# Minibinder variants against an SGNH/GDSL hydrolase family protein

The target was an SGNH/GDSL hydrolase family protein from Paracoccaceae.

Target sequence: MSAKPDLLILGDSHAIALKQGADLLGLPAEELQFSGAGWHDQRFALGENGLEVRGIPRAAGQLRALREKLGVADVFASGIPVLTTVGFHLGRLVPPFGWNGHQVQEEDAAGITEGLTASRAFAKEYVQHYRRRHFRLLRRLARLTTLIVVVPPRVHDRPNYDSFQHIIVEDLRGVGLTVYDPAEDLAGEDGFLPDNLMAEDGIHATAECGAMMIAAMREQGLLAA

Starting minibinder: MKLKIRFELTLELEEGRISSKAMKEILKLLKKFSEMVEEVKKIGEEEQDKEFVKRMTKALAEQYNSQKNQVLKKYGNKATITLKLVSVEE

The two are predicted to dock like this:
């Protein structure tokens, strides 16, 4: 029977930095991760025994193996704190601009040259339409254990990602979920992480950034020391 | 000729939320609207006719507004969604 991990990490590609960060800190952690597109397409279900993965055999296998390793039916009901990146995947939520995408009007219009913009009220309903099941999952997990939702880094040159990310964070906090946003903690004045904390793709945080995020969450009392 | 067309989409929610079924249909209608606007834009750019584009895209927005009112009533949603043509510029 394996030793109980200190953290469970649930999410998409942004969960990788958190797992790597836990490794750098010497914190035993287990990860359940599949693509952001899989999360957006709702390739999951909530049952009596917790999270189930649908149509992604590799991720379903990961979950099954984790249940066996921990000797439990519901991994997330074992009192182990959870860090999650679920609920964002902005590249699928906010499609490329044009007639099939949305921009949020409440932002300064200086960068809006053409296309469709939506009021913040519409954008909030749009987010709820695509993220209601994700929010339900996260609220269930938060009743079972300590849950922290970790916001992905801001990405340069992706208009309106910040507006939708902000709406998601507001919705999460509005229902009482704990949210750690590295833009509020580790970013410079412009709200972007320093280049040395970002991978070369300009999208994902580094392992060191992951370690800093976990350390910050522990220092802030969001995670037990 | 290259045209830049701007629209604004505004939601006024009286109470509750927009139902999932209503939102699904509203987004399908918006996708269709977007496709028709692109076709009008291509024709207008080829014909160098900015007023045609302005006239036709305004009519398309009005059609979309009518269609979404029917969807909102169908599902009993207490909301108003307005799509407005803001500008057509070179």
């Amino acid at each position: 029977m394996s030793a109980k991990p200190d953290l469970l990490i649930l999410g998409d590609s942004h969960a990788i930095a958190l797992k790597q960060g836990a490794d750098l800190l010497g914190l035993p952690a287990e990860e359940l991760q599949f693509s952001g597109a899989g999360w957006h397409d709702q390739r999951f279900a909530l049952g009596e025994n917790g999270l189930e993965v649908r149509g992604i055999p590799r991720a379903a296998g990961q979950l099954r193996a984790l249940r066996e390793k921990l000797g439990v039916a519901d991994v997330f009901a074992s009192g182990i704190p959870v860090l999650t990146t679920v609920g964002f995947h902005l590249g699928r939520l906010v499609p490329p601009f044009g007639w099939n995408g949305h921009q949020v009007q409440e932002e300064d219009a200086a960068g809006i040259t053409e296309g469709l913009t939506a009021s913040r009220a519409f954008a909030k309903e749009y987010v709820q339409h695509y993220r209601r099941r994700h929010f339900r999952l996260l609220r269930r997990l938060a009743r079972l254990t300590t849950l922290i939702v970790v916001v992905p880094p801001r990405v340069h040159d992706r208009p309106n990602y910040d507006s939708f990310q902000h709406i998601i964070v507001e919705d999460l906090r509005g229902v009482g979920l704990t949210v750690y946003d590295p833009a509020e903690d580790l970013a410079g004045e412009d709200g972007f992480l320093p280049d040395n904390l970002m991978a070369e793709d300009g999208i994902h945080a580094t392992a060191e950034c992951g370690a800093m995020m976990i350390a910050a969450m522990r220092e802030q009392g969001l995670l037990a020391a | 000729m290259k045209l830049k067309i701007r629209f604004e989409l505004t939601l006024e929610l009286e109470e509750g939320r927009i139902s999932s079924k209503a939102m699904k249909e509203i987004l399908k209608l918006l996708k269709k609207f977007s496709e028709m606007v692109e076709e009008v834009k291509k024709i207008g750019e080829e014909e160098q006719d900015k007023e045609f584009v302005k006239r036709m895209t305004k009519a398309l927005a009005e059609q979309y507004n009518s269609q979404k009112n029917q969807v909102l009533k169908k599902y009993g949603n207490k909301a108003t969604i307005t799509l407005k043509l803001v500008s057509v510029e070179e």

All structures and binding effects described here were computed, not measured.

## S20Y

The S20Y variant ranked far lower than the starting design, which served as the first baseline. Binder Ser20, in the first helix, had only grazed target His129. With tyrosine there, no reliable binding arrangement emerged, possibly because the bulky ring lacked room. The baseline was retained.

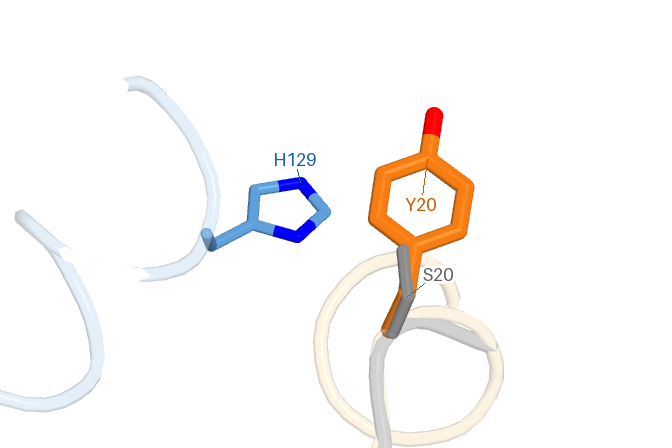
S20Y beside target His129, superposed on the baseline pose, with the old side chain gray, the new one orange and target residues blue. Only one of the repeated predictions is pictured each time, with dashes for its possible hydrogen bonds; the text counts only contacts that most of the models share.

## I5L, L11F and K24E

Together, I5L, L11F and K24E were strongly disfavored by the calculation. In the binder's first strand, Ile5 had formed a backbone hydrogen bond with target Gly115, while Leu11 had bonded through its backbone to Ser119 and packed against Ala121, Phe122 and Glu125. Helical Lys24 had brushed target His129. The variant could not be placed with confidence and was dropped. Phenylalanine may have crowded the Leu11 site, but its effect was not isolated.

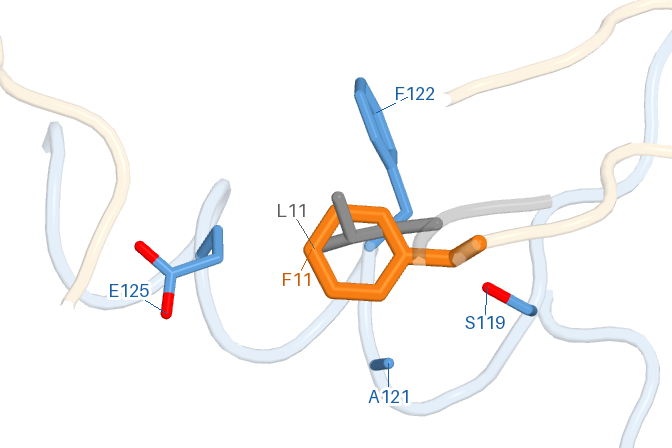
L11F with target Ser119, Ala121, Phe122 and Glu125, superposed on the baseline pose.

## K4R, I18L and E38D

Predicted affinity decreased sharply with K4R, I18L and E38D. The binder's strand residue Lys4 had rested against target Glu114, loop residue Ile18 had made a backbone hydrogen bond to Glu125, and helical Glu38 had no consistent contact. Although all three mutations were conservative, the complex had no dependable pose. The contacts did not explain this, and the baseline stood.

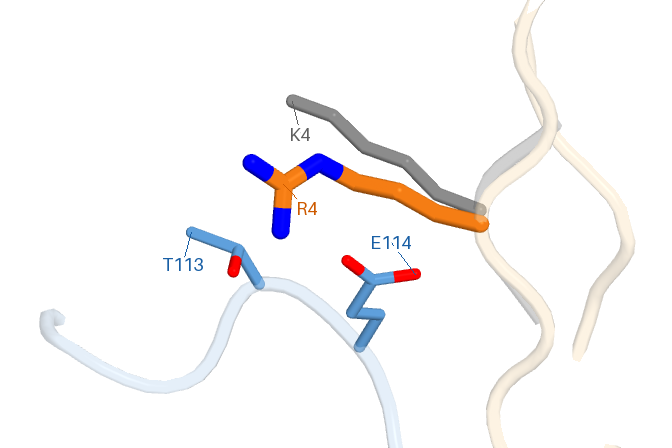
K4R near target Thr113 and Glu114, superposed on the baseline pose.

## K4N, S34D and K50V

The combination of K4N, S34D and K50V ranked higher and became the baseline. In the binder's first helix, Ser34 had lightly touched target Trp99, whereas Asp34 hydrogen-bonded to His102. A carboxylate is a good acceptor for a histidine NH, so this bond may have helped. Binder Asn4 kept the packing against target Glu114, and position 50, in the second helix, remained off the interface. Leu83 in the binder's second strand also gained contact with target Leu116. No single mutation could be credited.

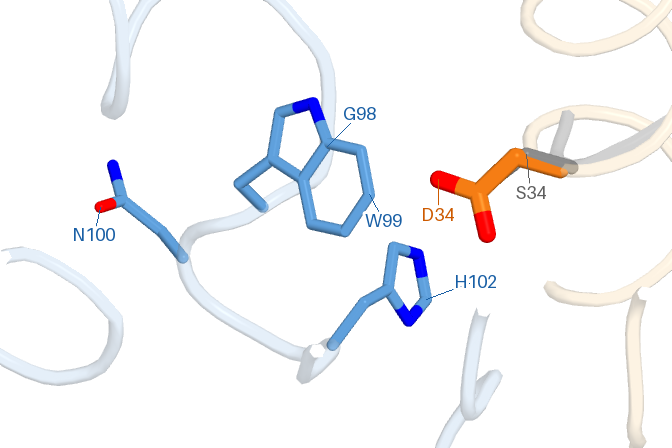
S34D with target Gly98, Trp99, Asn100 and His102.

## K32N

K32N was predicted to stabilize the complex and was carried forward into the baseline. Neither lysine nor asparagine at this position in the binder's first helix made steady contact with the target, so the contacts left the gain unexplained.

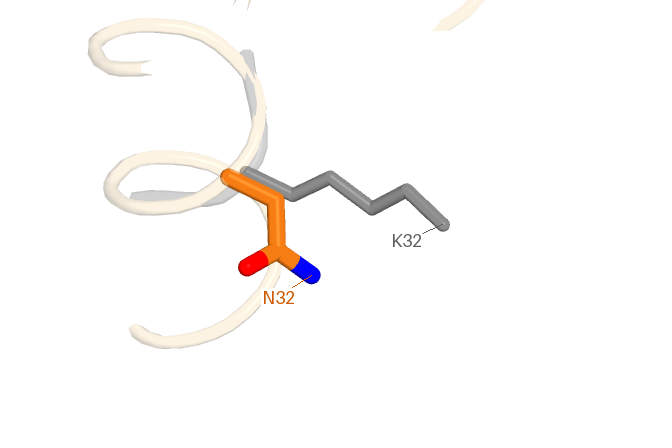
K32N, with no target residue close enough to be drawn.

## T57G

The calculation heavily disfavored T57G, which was not kept. Position 57, in the binder's second helix, had no persistent target contact before or after, yet the binder docked differently. Glycine tends to weaken helices and may have loosened the fold that supports the binding face.

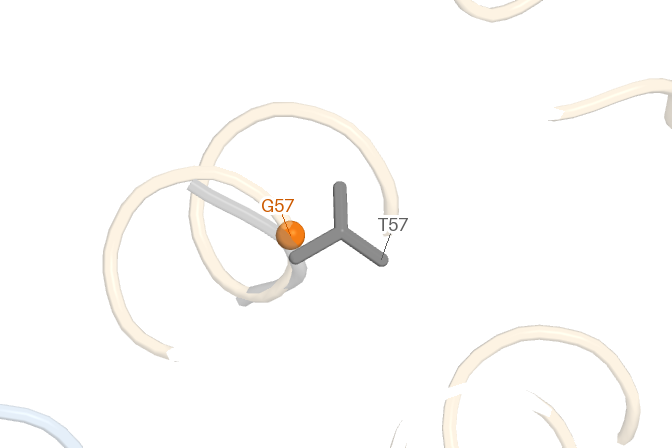
T57G, with the baseline binder superposed on the variant's pose and no target residue in range.

## L27D

With L27D, the binder was predicted to bind much worse. Leu27, in its first helix, had packed against target Phe122, Tyr126 and Tyr130. Aspartate lost these contacts, and the pose changed. A short, charged side chain probably could not cover this aromatic patch and would be costly to bury there. Leucine was retained.

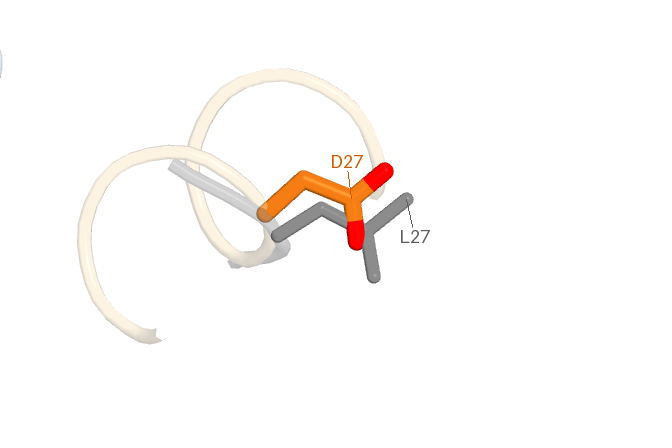
L27D, with the baseline binder superposed on the variant's pose and no target residue in range.

## K24E

On its own, K24E ranked lower and was discarded. Both lysine and glutamate at this helical binder position made only glancing contact with target His129. The charge reversal may have been unfavorable near a target surface that includes Glu125, but no lost contact accounted for the decline.

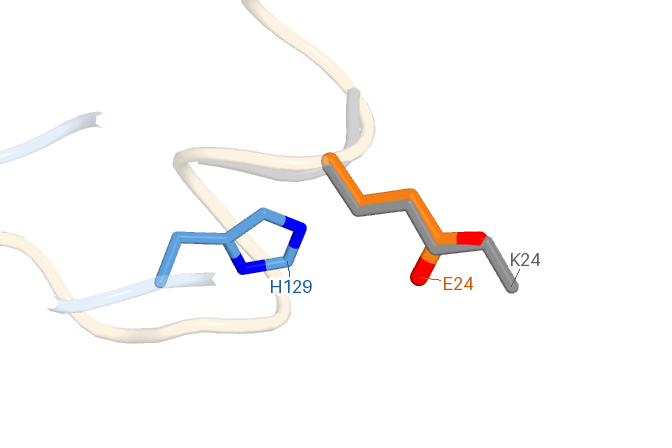
K24E beside target His129.

## E14K, K24E and K31S

Combining E14K, K24E and K31S was predicted to destabilize the complex greatly. Glu14, in a binder loop, had no regular partner, while helical Lys24 had skimmed target His129 and Lys31 had skimmed Pro96 and Phe97. The binder moved to another pose, in which none of these positions held a contact. The larger penalty than with K24E alone suggested that the other mutations contributed. None was adopted.

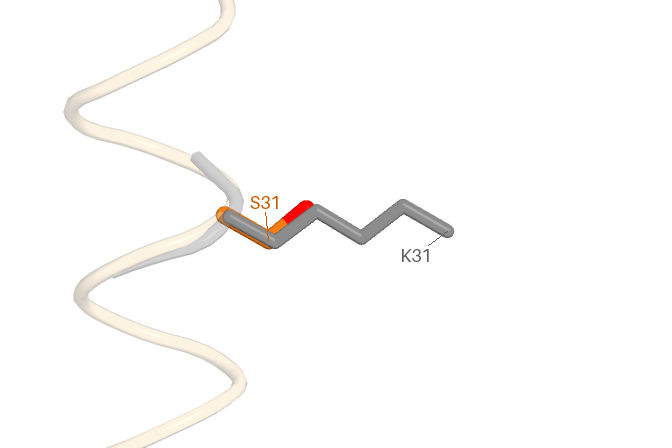
K31S, with the baseline binder superposed on the variant's pose and no target residue in range.

## F7I, L9Q and L13M

The variant carrying F7I, L9Q and L13M ranked far below the baseline. In the binder's first strand, Phe7 had paired its backbone with target Gly115 and Thr117 and packed against Leu116. Leu9 had paired with target Thr117 and Ser119 and packed against Leu116, Ala118 and Phe122, while Leu13 had just reached Glu125. All these contacts vanished in a different pose, and the variant was dropped. Polar glutamine probably suited the nonpolar patch poorly, although the mutations were not separated.

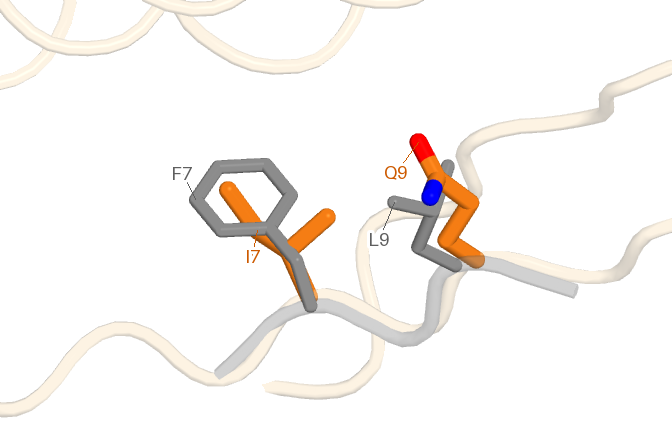
F7I and L9Q, with the baseline binder superposed on the variant's pose and no target residue in range.

## E39K

E39K caused a large decrease in predicted affinity and was not kept. Glu39, in the binder's first helix, had no lasting target contact. Lys39 hydrogen-bonded to target His102 and the backbone of Phe97, and also packed against Phe97. These contacts belonged to a different pose, however, so they were not simply additions to the existing interface.

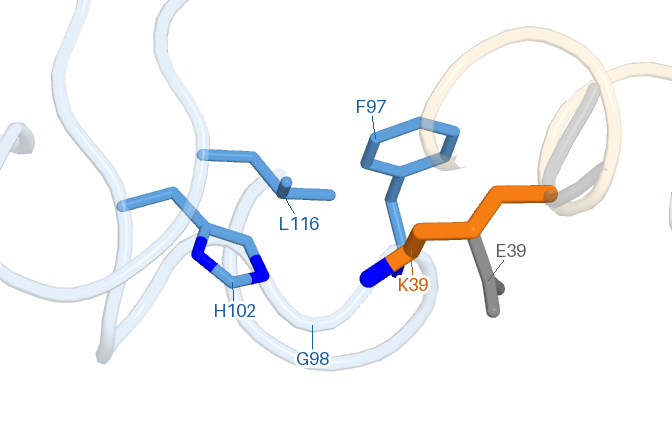
E39K with target Phe97, Gly98, His102 and Leu116, with the baseline binder superposed on the variant's pose.

## R17F, K24R and L30F

Much worse binding was predicted for R17F, K24R and L30F together. Binder loop residue Arg17 had hydrogen-bonded to and packed against target Gln128. In the first helix, Lys24 had grazed target His129, and Leu30 had packed against Phe97 and Phe122. The binder repositioned, and all three sites lost contact. Phenylalanine cannot reproduce arginine's side-chain hydrogen bonding and may have been too bulky at position 30, but neither cause was isolated. The baseline was unchanged.

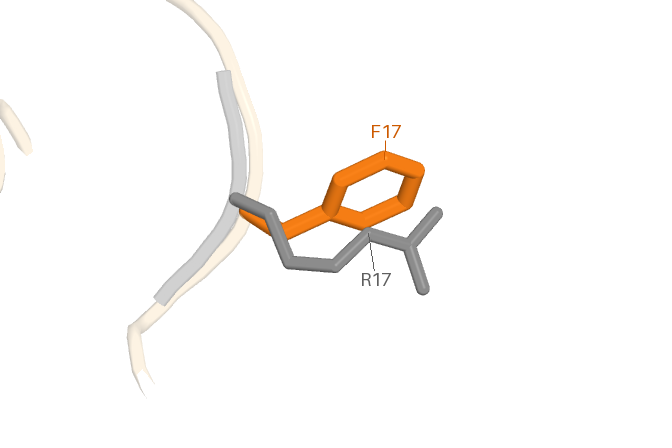
R17F, with the baseline binder superposed on the variant's pose and no target residue in range.

## I5V, I18V and L30D

The set I5V, I18V and L30D ranked much lower and was discarded. In the altered pose, binder position 5 lost its backbone bond to target Gly115, position 18 its bond and packing with Glu125, and position 30 its contact with Phe97 and Phe122. Placing a charge against those aromatic rings was a plausible cause, though the smaller valines may also have mattered.

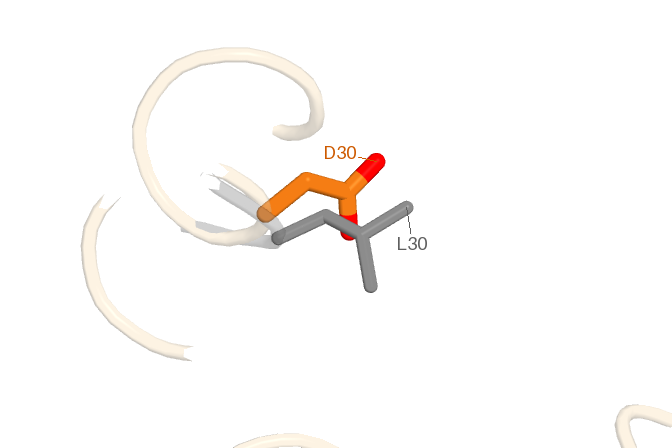
L30D, with the baseline binder superposed on the variant's pose and no target residue in range.

## R6K, L27V and D34S

R6K, L27V and D34S were jointly predicted to destabilize the complex severely and were not adopted. As the pose shifted, binder strand position 6 left target Thr113 and Glu114, position 27 left Phe122, Tyr126 and Tyr130, and position 34 lost His102. Binder Ile18 and Met23 also stopped packing against target Glu125 and Phe122, respectively. Valine, though hydrophobic, may have been too short for the aromatic patch, but the other mutations confounded this reading.

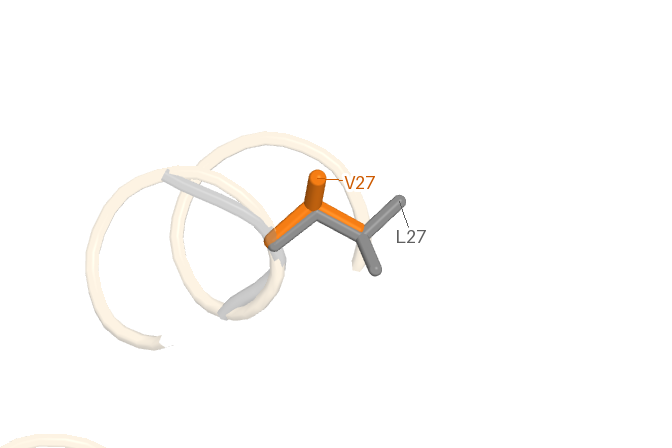
L27V, with the baseline binder superposed on the variant's pose and no target residue in range.

## E14K

By itself, E14K was strongly disfavored by the calculation, and the baseline was kept. This binder loop position had no steady target contact with either residue, so the contacts did not explain the accompanying change of pose. The mutation could have been enough to cause the large penalty of its earlier combination with K24E and K31S.

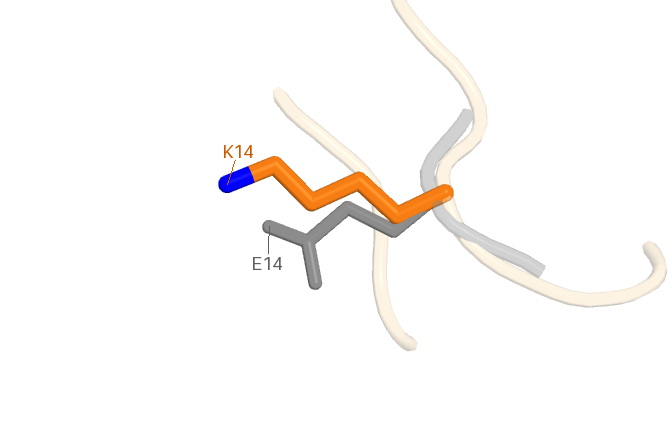
E14K, with the baseline binder superposed on the variant's pose and no target residue in range.

## Final design and the target's preferences

The best design carried K4N, K32N, S34D and K50V. It ranked far higher than the starting design, and its interface was predicted with confidence.

Final minibinder: MKLNIRFELTLELEEGRISSKAMKEILKLLKNFDEMVEEVKKIGEEEQDVEFVKRMTKALAEQYNSQKNQVLKKYGNKATITLKLVSVEE

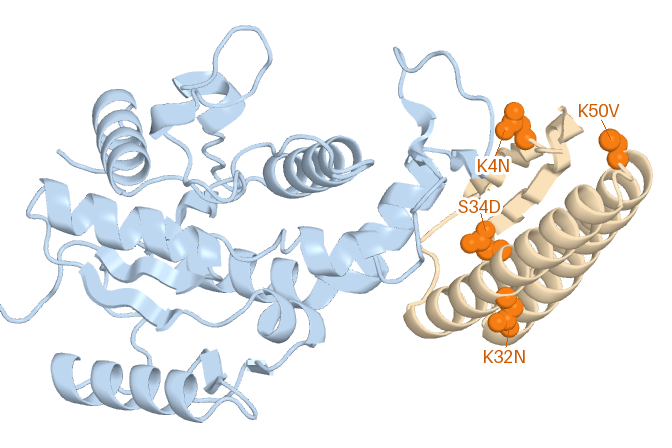
The final complex, with the target pale blue, the binder pale orange and side chains that differ from the start as orange spheres.

The predictions favored a binder whose first strand, through Ile5, Phe7, Leu9 and Leu11, paired its backbone with target Gly115, Thr117 and Ser119. Hydrophobic side chains at binder positions 7, 9, 11 and 83 covered target Leu116, Ala118, Ala121 and Phe122. From the first helix, Met23, Leu27 and Leu30 extended this packing across target Phe97, Phe122, Tyr126, His129 and Tyr130. Leucine appeared well matched at positions 27 and 30, although only position 27 was tested alone.

Around this core, the favored design made polar contacts from binder Arg17 to target Gln128, the Ile18 backbone to Glu125, Ser20 to Arg132, Asp34 to His102 and Lys41 to Glu114. These sites appeared to suit hydrogen-bonding or oppositely charged partners, with a small side chain at position 20.

The calculation disfavored aspartate at binder position 27, tyrosine at 20, glycine at helical position 57, and charge reversals at 14, 24 and 39. Several of these positions had no steady target contact in the baseline, so lying outside the interface did not make them safe to mutate.